# Antibody Fv variants against a Comamonas ArsR family regulator

Target, an ArsR family transcriptional regulator from Comamonas (possibly one domain of it): MTDTEATRKNAKHLLYLMVNEELLRTGDGLDAESLGKVLERHGVGADAQQPTLDYACEQGWLRQGEGGELQITEAGFALD

Starting Fv: VH: EVQLVESGAEVKKPGSSVKVSCKASGYTFDEYPIHWVRQAPGQGLEWMGGIEPGTGKAYYAQKFQGRVTITADESTSTAYMELSSLRSEDTAVYYCAREIRSVHNGLAVWGQGTTVTVSS VL: QSALTQPASVSGSLGQSVTISCTGTSSDGGELVPVSWYQQHPGKAPNLMIYEDKLQSGVSNRFSGSKSGNTASLTISGLQAEDEADYYCSSNGRNSILVFGGGTKLTVL

Co-folded model of the target and the binder:
């Protein structure tokens, strides 16, 4: 698995956890520290956490909100 | 073609355990959660739990916490559900099902169902 | 216990439209998101018909889904005999990743 493929897998998994474990919907979010903790609990180590968040934002699945949290977009909630 | 094929019917005595297998094919097994849903005769669908095969993280409905164990073997693309301390009310058809998409938990692909009968 | 309430049964005549409701409890704090609808014929596994308002592959466009507040609706237009089945909604639950409604038996008269 390439680094880009691993990062994409981690980002899709993060969206799954936000929707199904944290019960977040479009417009809901968590700050980067909290998202890092979610990733850590699910086996994504510290070196991979920020790249995963960056990738999700680059894909338009998350966006930064007014309070500095990363929020699920319509695209992130519709992710397949 | 995405398929889930479950193990055969089981007849069990009260107090014993049953382990149902769910063999997946036609997709990347570790990218999609597998869920277990049962249906007692004449009753509705009841979610039991699910698993993320890539991490092994399992989730359980509160009703089944402590009696159900859900596991996955990535090397064989097979998920398992084991229910212990069986009672007559556990008589049901047990389905495994795969999500439609990685972030969505709509269940698009279903196994054929495994009938488990608990009787003395 | 299900946090999603469906009527136990609905009926309609051939060619009519029927609507099956799925209501979350107010203790969940609001809207059902996402909502899925399943059809189940006797002796068969459930079949996913609709995820939100998206019709699944191979499903007739006589089926449609809608939502208002904490109530989702499955509408079946132009009723046919093969539509006679049990129908379940599902969504995420407060203490559960997935929850099903109690099911609705549709009878085609």
């Amino acid at each position: 698995m390439t680094d880009t493929e691993a990062t994409r897998k981690n980002a899709k998994h993060l969206l799954y956890l936000m929707v199904n474990e944290e019960l977040l919907r479009t417009g809901d979010g968590l700050d980067a520290e909290s998202l890092g903790k979610v990733l850590e609990r699910h086996g994504v180590g510290a070196d991979a956490q920020q790249p995963t968040l960056d990738y999700a934002c680059e894909q338009g699945w998350l966006r930064q909100g007014e309070g500095g949290e990363l929020q699920i977009t319509e695209a992130g909630f519709a992710l397949d | 073609e995405v398929q889930l094929v479950e193990s055969g019917a089981e007849v069990k005595k009260p107090g014993s355990s049953v382990k149902v297998s769910c063999k997946a094919s036609g997709y990347t097994f570790d990218e999609y959660p597998i869920h277990w849903v049962r249906q007692a005769p004449g009753q509705g669908l009841e979610w039991m739990g699910g698993i993320e095969p890539g991490t092994g993280k399992a989730y359980y409905a509160q009703k089944f916490q402590g009696r159900v164990t859900i596991t996955a073997d990535e090397s064989t693309s097979t998920a398992y559900m084991e229910l212990s301390s069986l009672r007559s009310e556990d008589t049901a058809v047990y389905y495994c099902a795969r999500e439609i998409r990685s972030v969505h938990n709509g269940l698009a692909v279903w196994g054929q169902g495994t009938t488990v009968t608990v009787s003395s | 216990q299900s946090a999603l309430t469906q009527p136990a049964s609905v009926s309609g005549s051939l060619g009519q439209s029927v609507t099956i409701s799925c209501t979350g409890t107010s203790s969940d704090g609001g809207e059902l998101v996402p909502v899925s609808w399943y059809q189940q014929h006797p002796g068969k596994a459930p079949n996913l018909m609709i995820y939100e308002d998206k019709l699944q592959s191979g499903v007739s466009n006589r089926f449609s889904g809608s939502k208002s507040g904490n109530t989702a609706s499955l509408t079946i237009s132009g009723l046919q005999a093969e539509d006679e089945a049990d129908y379940y909604c599902s969504s995420n639950g407060r203490n559960s990743i997935l929850v099903f409604g109690g099911g609705t038996k549709l009878t085609v008269l």

The site is mostly helical. It runs from a basic patch (R8, K9, K12) across H13, Y16 and N20 to loops bearing L23, R25, L79 and D80. Target residues have no prefix, while H: and L: mark the antibody's heavy and light chains, each numbered sequentially.

Every structure and binding effect here is computed, not measured. Each mutant is built on the running best and compared with it.

## H:R101→K

H:R101→K leaves predicted affinity about the same. The arginine forms a salt bridge with D80 and a hydrogen bond to the A78 backbone. Lysine keeps the charge, but its modelled pose is too uncertain to interpret. The starting Fv remains the running best.

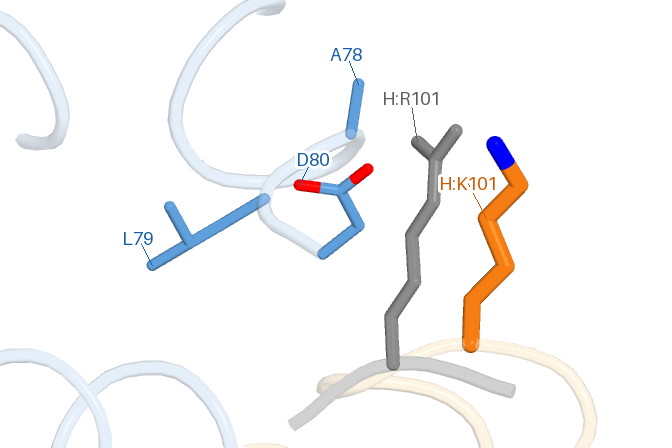
H:R101→K beside A78, L79 and D80, with the old side chain gray, the new one orange and target residues blue. Each close-up shows one of several predicted models, with close polar atoms joined by dashes; the description keeps to bonds found in a majority of the models.

## H:K57→Y

The H:K57→Y mutant ranks far higher and becomes the running best. In CDR-H2, lysine rests against H42, whereas tyrosine reaches both H42 and H13. An aromatic ring probably suits these histidines better than a flexible, positively charged chain.

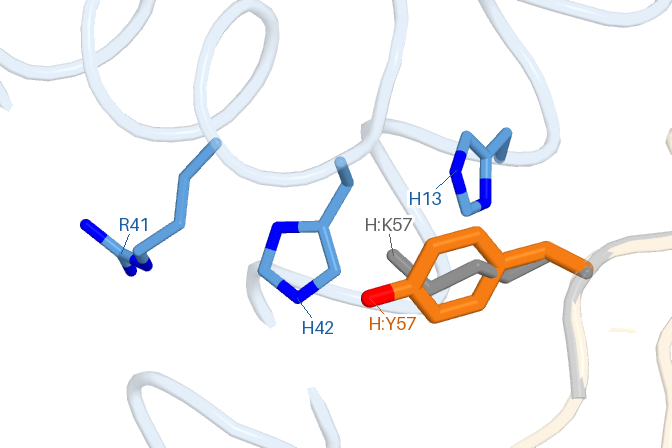
H:K57→Y with H13, R41 and H42, the old binder overlaid on the new pose.

## H:V103→M and L:S27→V

Predicted affinity is lower with H:V103→M and L:S27→V, so neither is kept. In CDR-H3, methionine retains valine's packing against L15, Y16 and L79 and its backbone hydrogen bond to N20. The CDR-L1 position has no lasting target contact before or after. L:N92 loses a hydrogen bond to N20, but the contacts offer no clear explanation.

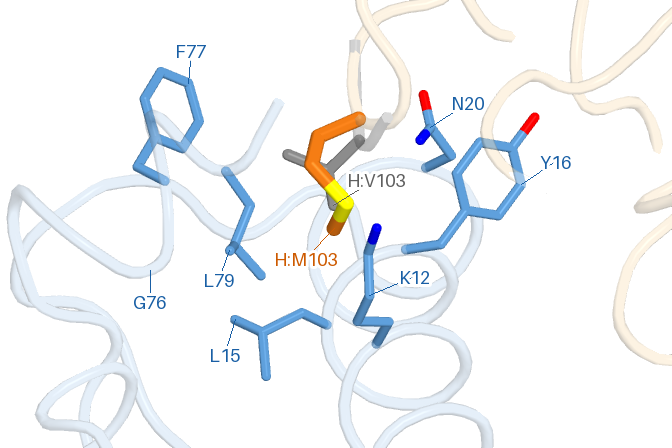
H:V103→M among L15, Y16, N20 and L79.

## H:V103→H and L:N92→K

Pairing H:V103→H with L:N92→K ranks lower, and the running best stands. Histidine gives up Y16 and N20, reaches V19, and hydrogen-bonds to the F77 and L79 backbones. In CDR-L3, lysine still bonds to N20 but leaves L23. The antibody shifts, separating H:P33 from Y16. A larger, polar ring may not fit this hydrophobic patch without displacing its neighbours, though either swap could be responsible.

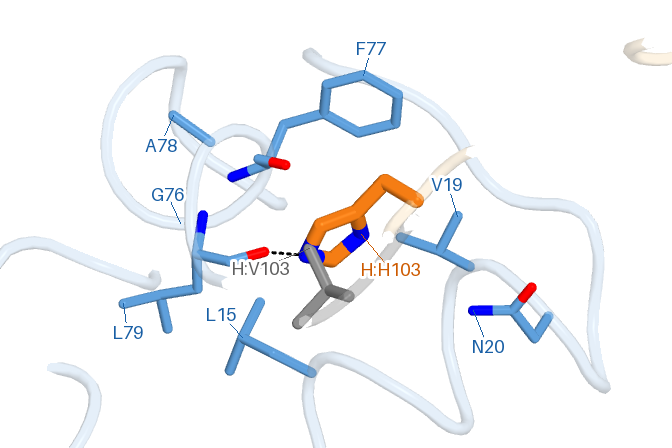
H:V103→H with L15, V19, F77 and L79.

## H:G54→L, H:Y59→F and L:N92→G

Together, H:G54→L, H:Y59→F and L:N92→G give lower predicted affinity and are dropped. Leucine adds packing and a backbone hydrogen bond at K9, but the framework residue H:E74 loses its salt bridge there. Phenylalanine keeps Y16 and loses L17. Glycine forfeits hydrogen bonding to N20 and only grazes L23. These scattered losses plausibly outweigh the gain.

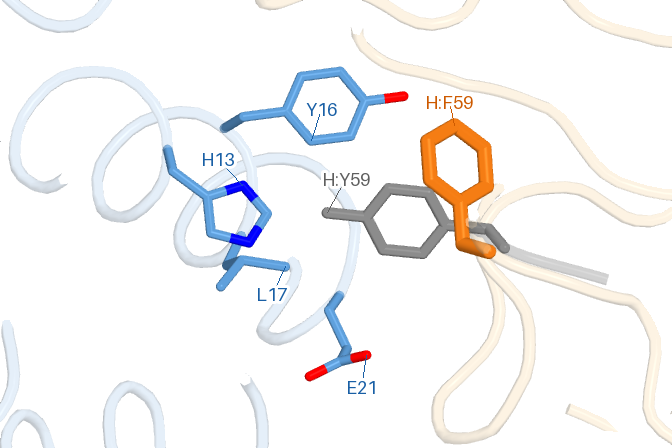
H:Y59→F near H13, Y16, L17 and E21.

## H:D30→S

H:D30→S ranks lower, so aspartate stays. This CDR-H1 residue forms a salt bridge with K9, while serine finds no stable partner. The H:E31 bridge to K12 and H:T55 packing against H13 also disappear. Negative charge here appears to steady the loop on the basic patch.

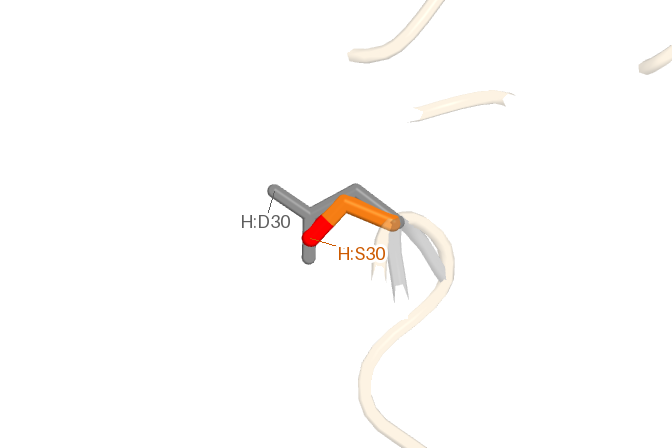
H:D30→S, the old binder overlaid on the new pose, with no target residue near enough to draw.

## H:E52→Y

With H:E52→Y, predicted affinity is higher, and the swap is carried forward. Glutamate hydrogen-bonds to H13 and lies against H13 and Y16. Tyrosine extends that packing to K12, while neighbouring H:T55 picks up a hydrogen bond to H13. The ring probably covers more surface without leaving the histidine unpaired.

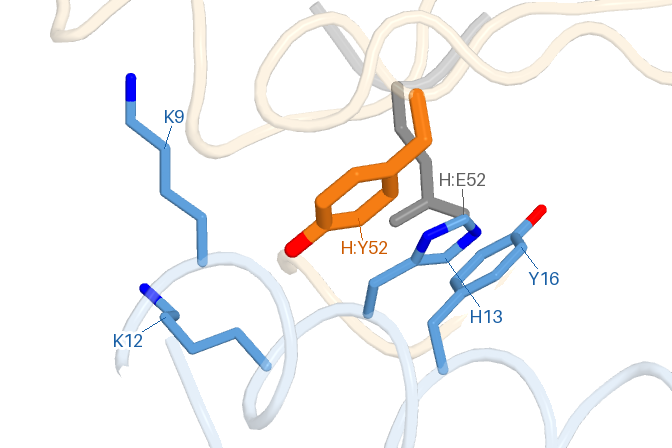
H:E52→Y facing K9, K12, H13 and Y16.

## H:E31→D and H:S102→I

The mutant carrying H:E31→D and H:S102→I ranks higher and takes over as the running best. Aspartate preserves the salt bridges to R8 and K12 and adds packing against K12. Serine offered only a hydrogen bond to the L79 backbone. Isoleucine makes one through its own backbone and also lies against K12, L79 and D80, while H:V103 gains V19 and F77. Closer packing with charge preserved is a likely reason, though neither swap is tested alone.

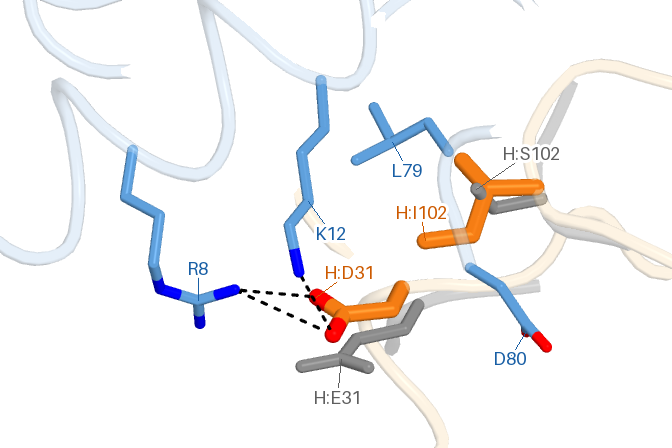
H:S102→I and H:E31→D with R8, K12, L79 and D80.

## H:Y52→L and H:I102→L

Predicted affinity is far lower after H:Y52→L and H:I102→L, and both are discarded. H:L52 keeps H13 but loses K12. H:L102 touches the same residues as isoleucine but lacks the backbone hydrogen bond to L79. The bridges from H:D30 to K9 and H:D31 to R8 also break. Shape seems to matter here beyond hydrophobicity.

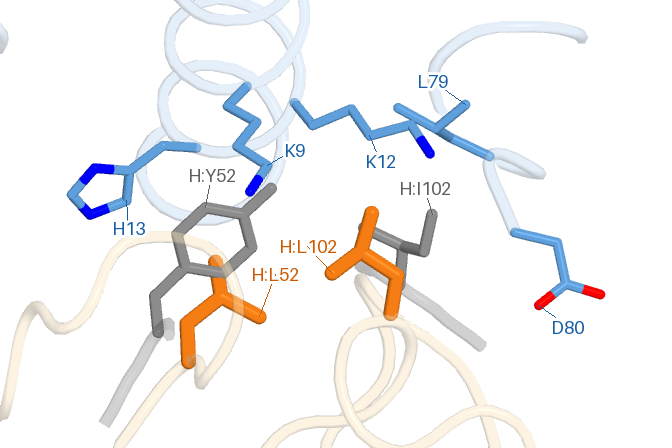
H:I102→L and H:Y52→L around K12, H13, L79 and D80.

## H:D31→W and H:G54→R

H:D31→W with H:G54→R ranks far lower and is not retained. Previously, aspartate bridged R8 and K12, and glycine just brushed M1 and K9. The mutant cannot be placed reliably, so its contacts are unknown. Removing an acid and adding arginine beside a basic patch would be expected to hurt.

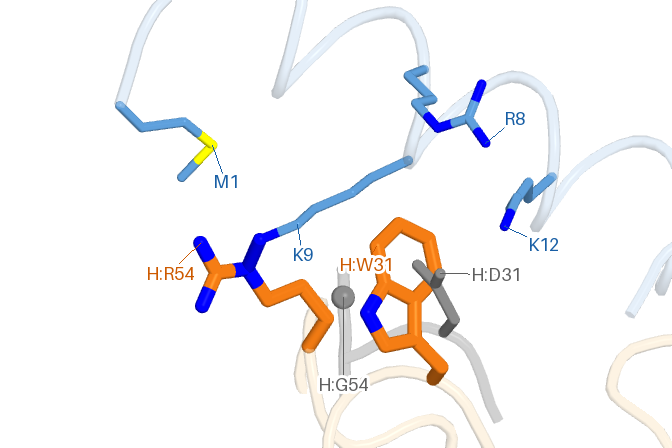
H:D31→W and H:G54→R with M1, R8, K9 and K12.

## H:D31→F, H:Y52→N and H:Y59→F

Combining H:D31→F, H:Y52→N and H:Y59→F gives far lower predicted affinity, leaving the running best unchanged. H:F31 touches R8 but cannot form salt bridges. H:N52 hydrogen-bonds to H13 but leaves K12, and H:F59 loses L17 and the hydrogen bond to H13. H:I102 also parts from L79. Lost charge pairing probably contributes, though its share is unclear.

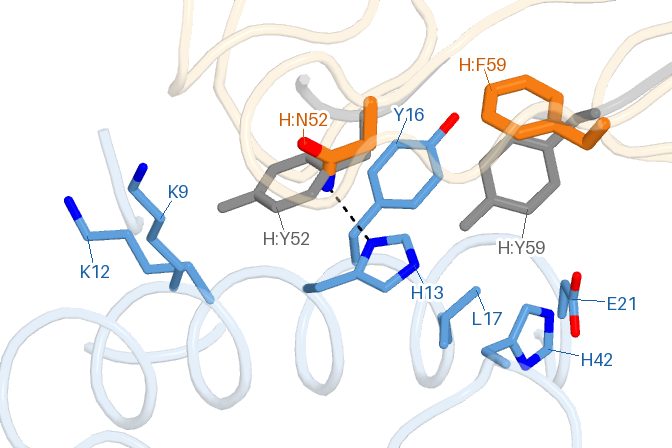
H:Y59→F and H:Y52→N near K12, H13, Y16 and L17.

## H:R101→H

H:R101→H ranks about level with the running best, which keeps arginine. Histidine trades the hydrogen bond to the A78 backbone for packing against D80. Taken with the lysine mutant, this suggests that arginine's particular contacts are dispensable.

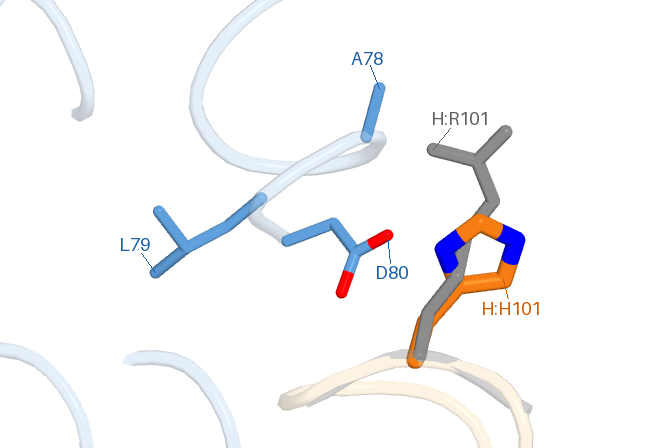
H:R101→H beside A78, L79 and D80.

## H:E99→N, L:P34→Y and L:N92→T

Predicted affinity is higher with H:E99→N, L:P34→Y and L:N92→T, and all three enter the running best. In CDR-L1, proline had no consistent target contact. Tyrosine lies against V19 and R25 and hydrogen-bonds to the V19 and L24 backbones. Meanwhile, H:N99 loses glutamate's hydrogen bond to Y16 and most of its packing, and L:T92 keeps L23 but drops the bond to N20. The tyrosine may more than repay these losses, but no mutant isolates it.

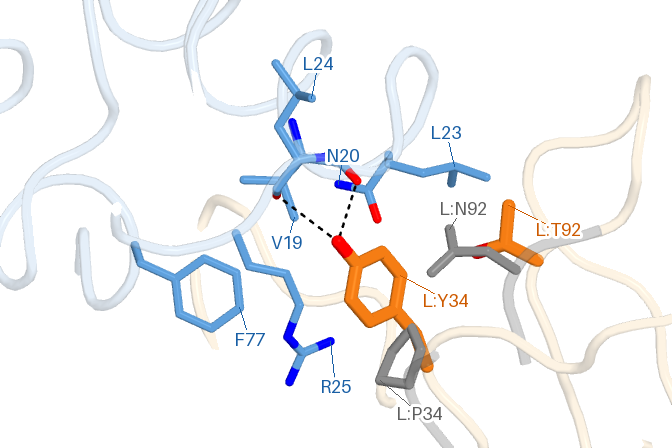
L:P34→Y and L:N92→T with V19, N20, L23, L24 and R25.

## H:G54→Y and H:N99→A

The H:G54→Y and H:N99→A mutant ranks lower and is set aside. Where glycine skimmed K9, tyrosine covers M1, K9 and N10 and hydrogen-bonds to N10. Alanine removes a marginal contact with Y16. H:D31 gains a bridge to K9 but loses its R8 bridge and K12 packing, so the added bulk may disturb CDR-H1.

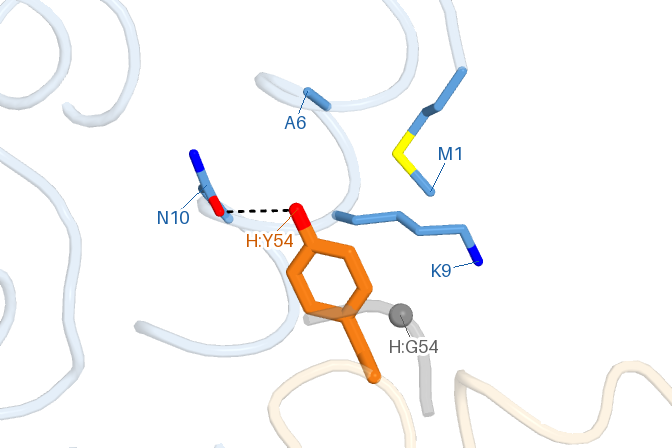
H:G54→Y near M1, A6, K9 and N10.

## H:Y32→I and H:G54→R

H:Y32→I plus H:G54→R yields lower predicted affinity, so the running best holds. Isoleucine loses tyrosine's hydrogen bond and packing with D80. Arginine reaches K9 and bonds to N10, but H:D31 again loses its R8 bridge and K12 packing. Either the missing D80 contact or crowding at the basic patch could explain the result.

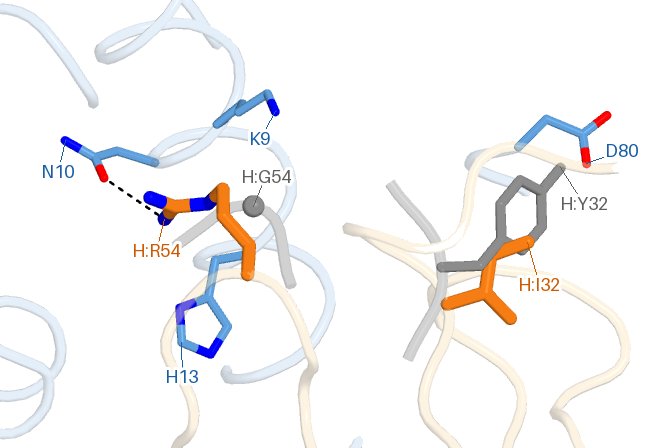
H:G54→R and H:Y32→I with K9, N10, H13 and D80.

## The overall best

The best design carries H:E31→D, H:E52→Y, H:K57→Y, H:E99→N, H:S102→I, L:P34→Y and L:N92→T. It ranks far higher than the start, and its interface is predicted with confidence.

Sequence: VH: EVQLVESGAEVKKPGSSVKVSCKASGYTFDDYPIHWVRQAPGQGLEWMGGIYPGTGYAYYAQKFQGRVTITADESTSTAYMELSSLRSEDTAVYYCARNIRIVHNGLAVWGQGTTVTVSS VL: QSALTQPASVSGSLGQSVTISCTGTSSDGGELVYVSWYQQHPGKAPNLMIYEDKLQSGVSNRFSGSKSGNTASLTISGLQAEDEADYYCSSTGRNSILVFGGGTKLTVL

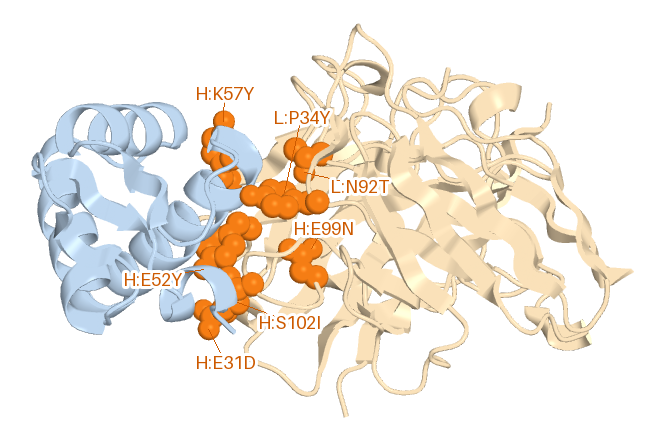
The whole final complex, with the target pale blue, the binder pale orange and side chains that differ from the start as orange spheres.

## What this target wants

The predictions favor acidic side chains at H:30 and H:31, facing R8, K9 and K12, and tyrosines at H:52 and H:57, around H13 and H42. Single swaps support H:D30, H:Y52 and especially H:Y57.

Evidence from combined swaps is less direct. It favors β-branched hydrophobic residues in CDR-H3, with H:I102 against L79 and H:V103 among L15, Y16, V19 and F77. It also favors tyrosines that both pack and hydrogen-bond: H:Y32 at D80, H:Y59 at H13 and L17, and L:Y34 at V19 and L24. H:101 tolerates lysine or histidine.

The models argue against removing the CDR-H1 acids or enlarging H:V103 or H:G54. Every mutant with a larger residue at either position ranks lower, even when it adds contacts, although each also carries other swaps.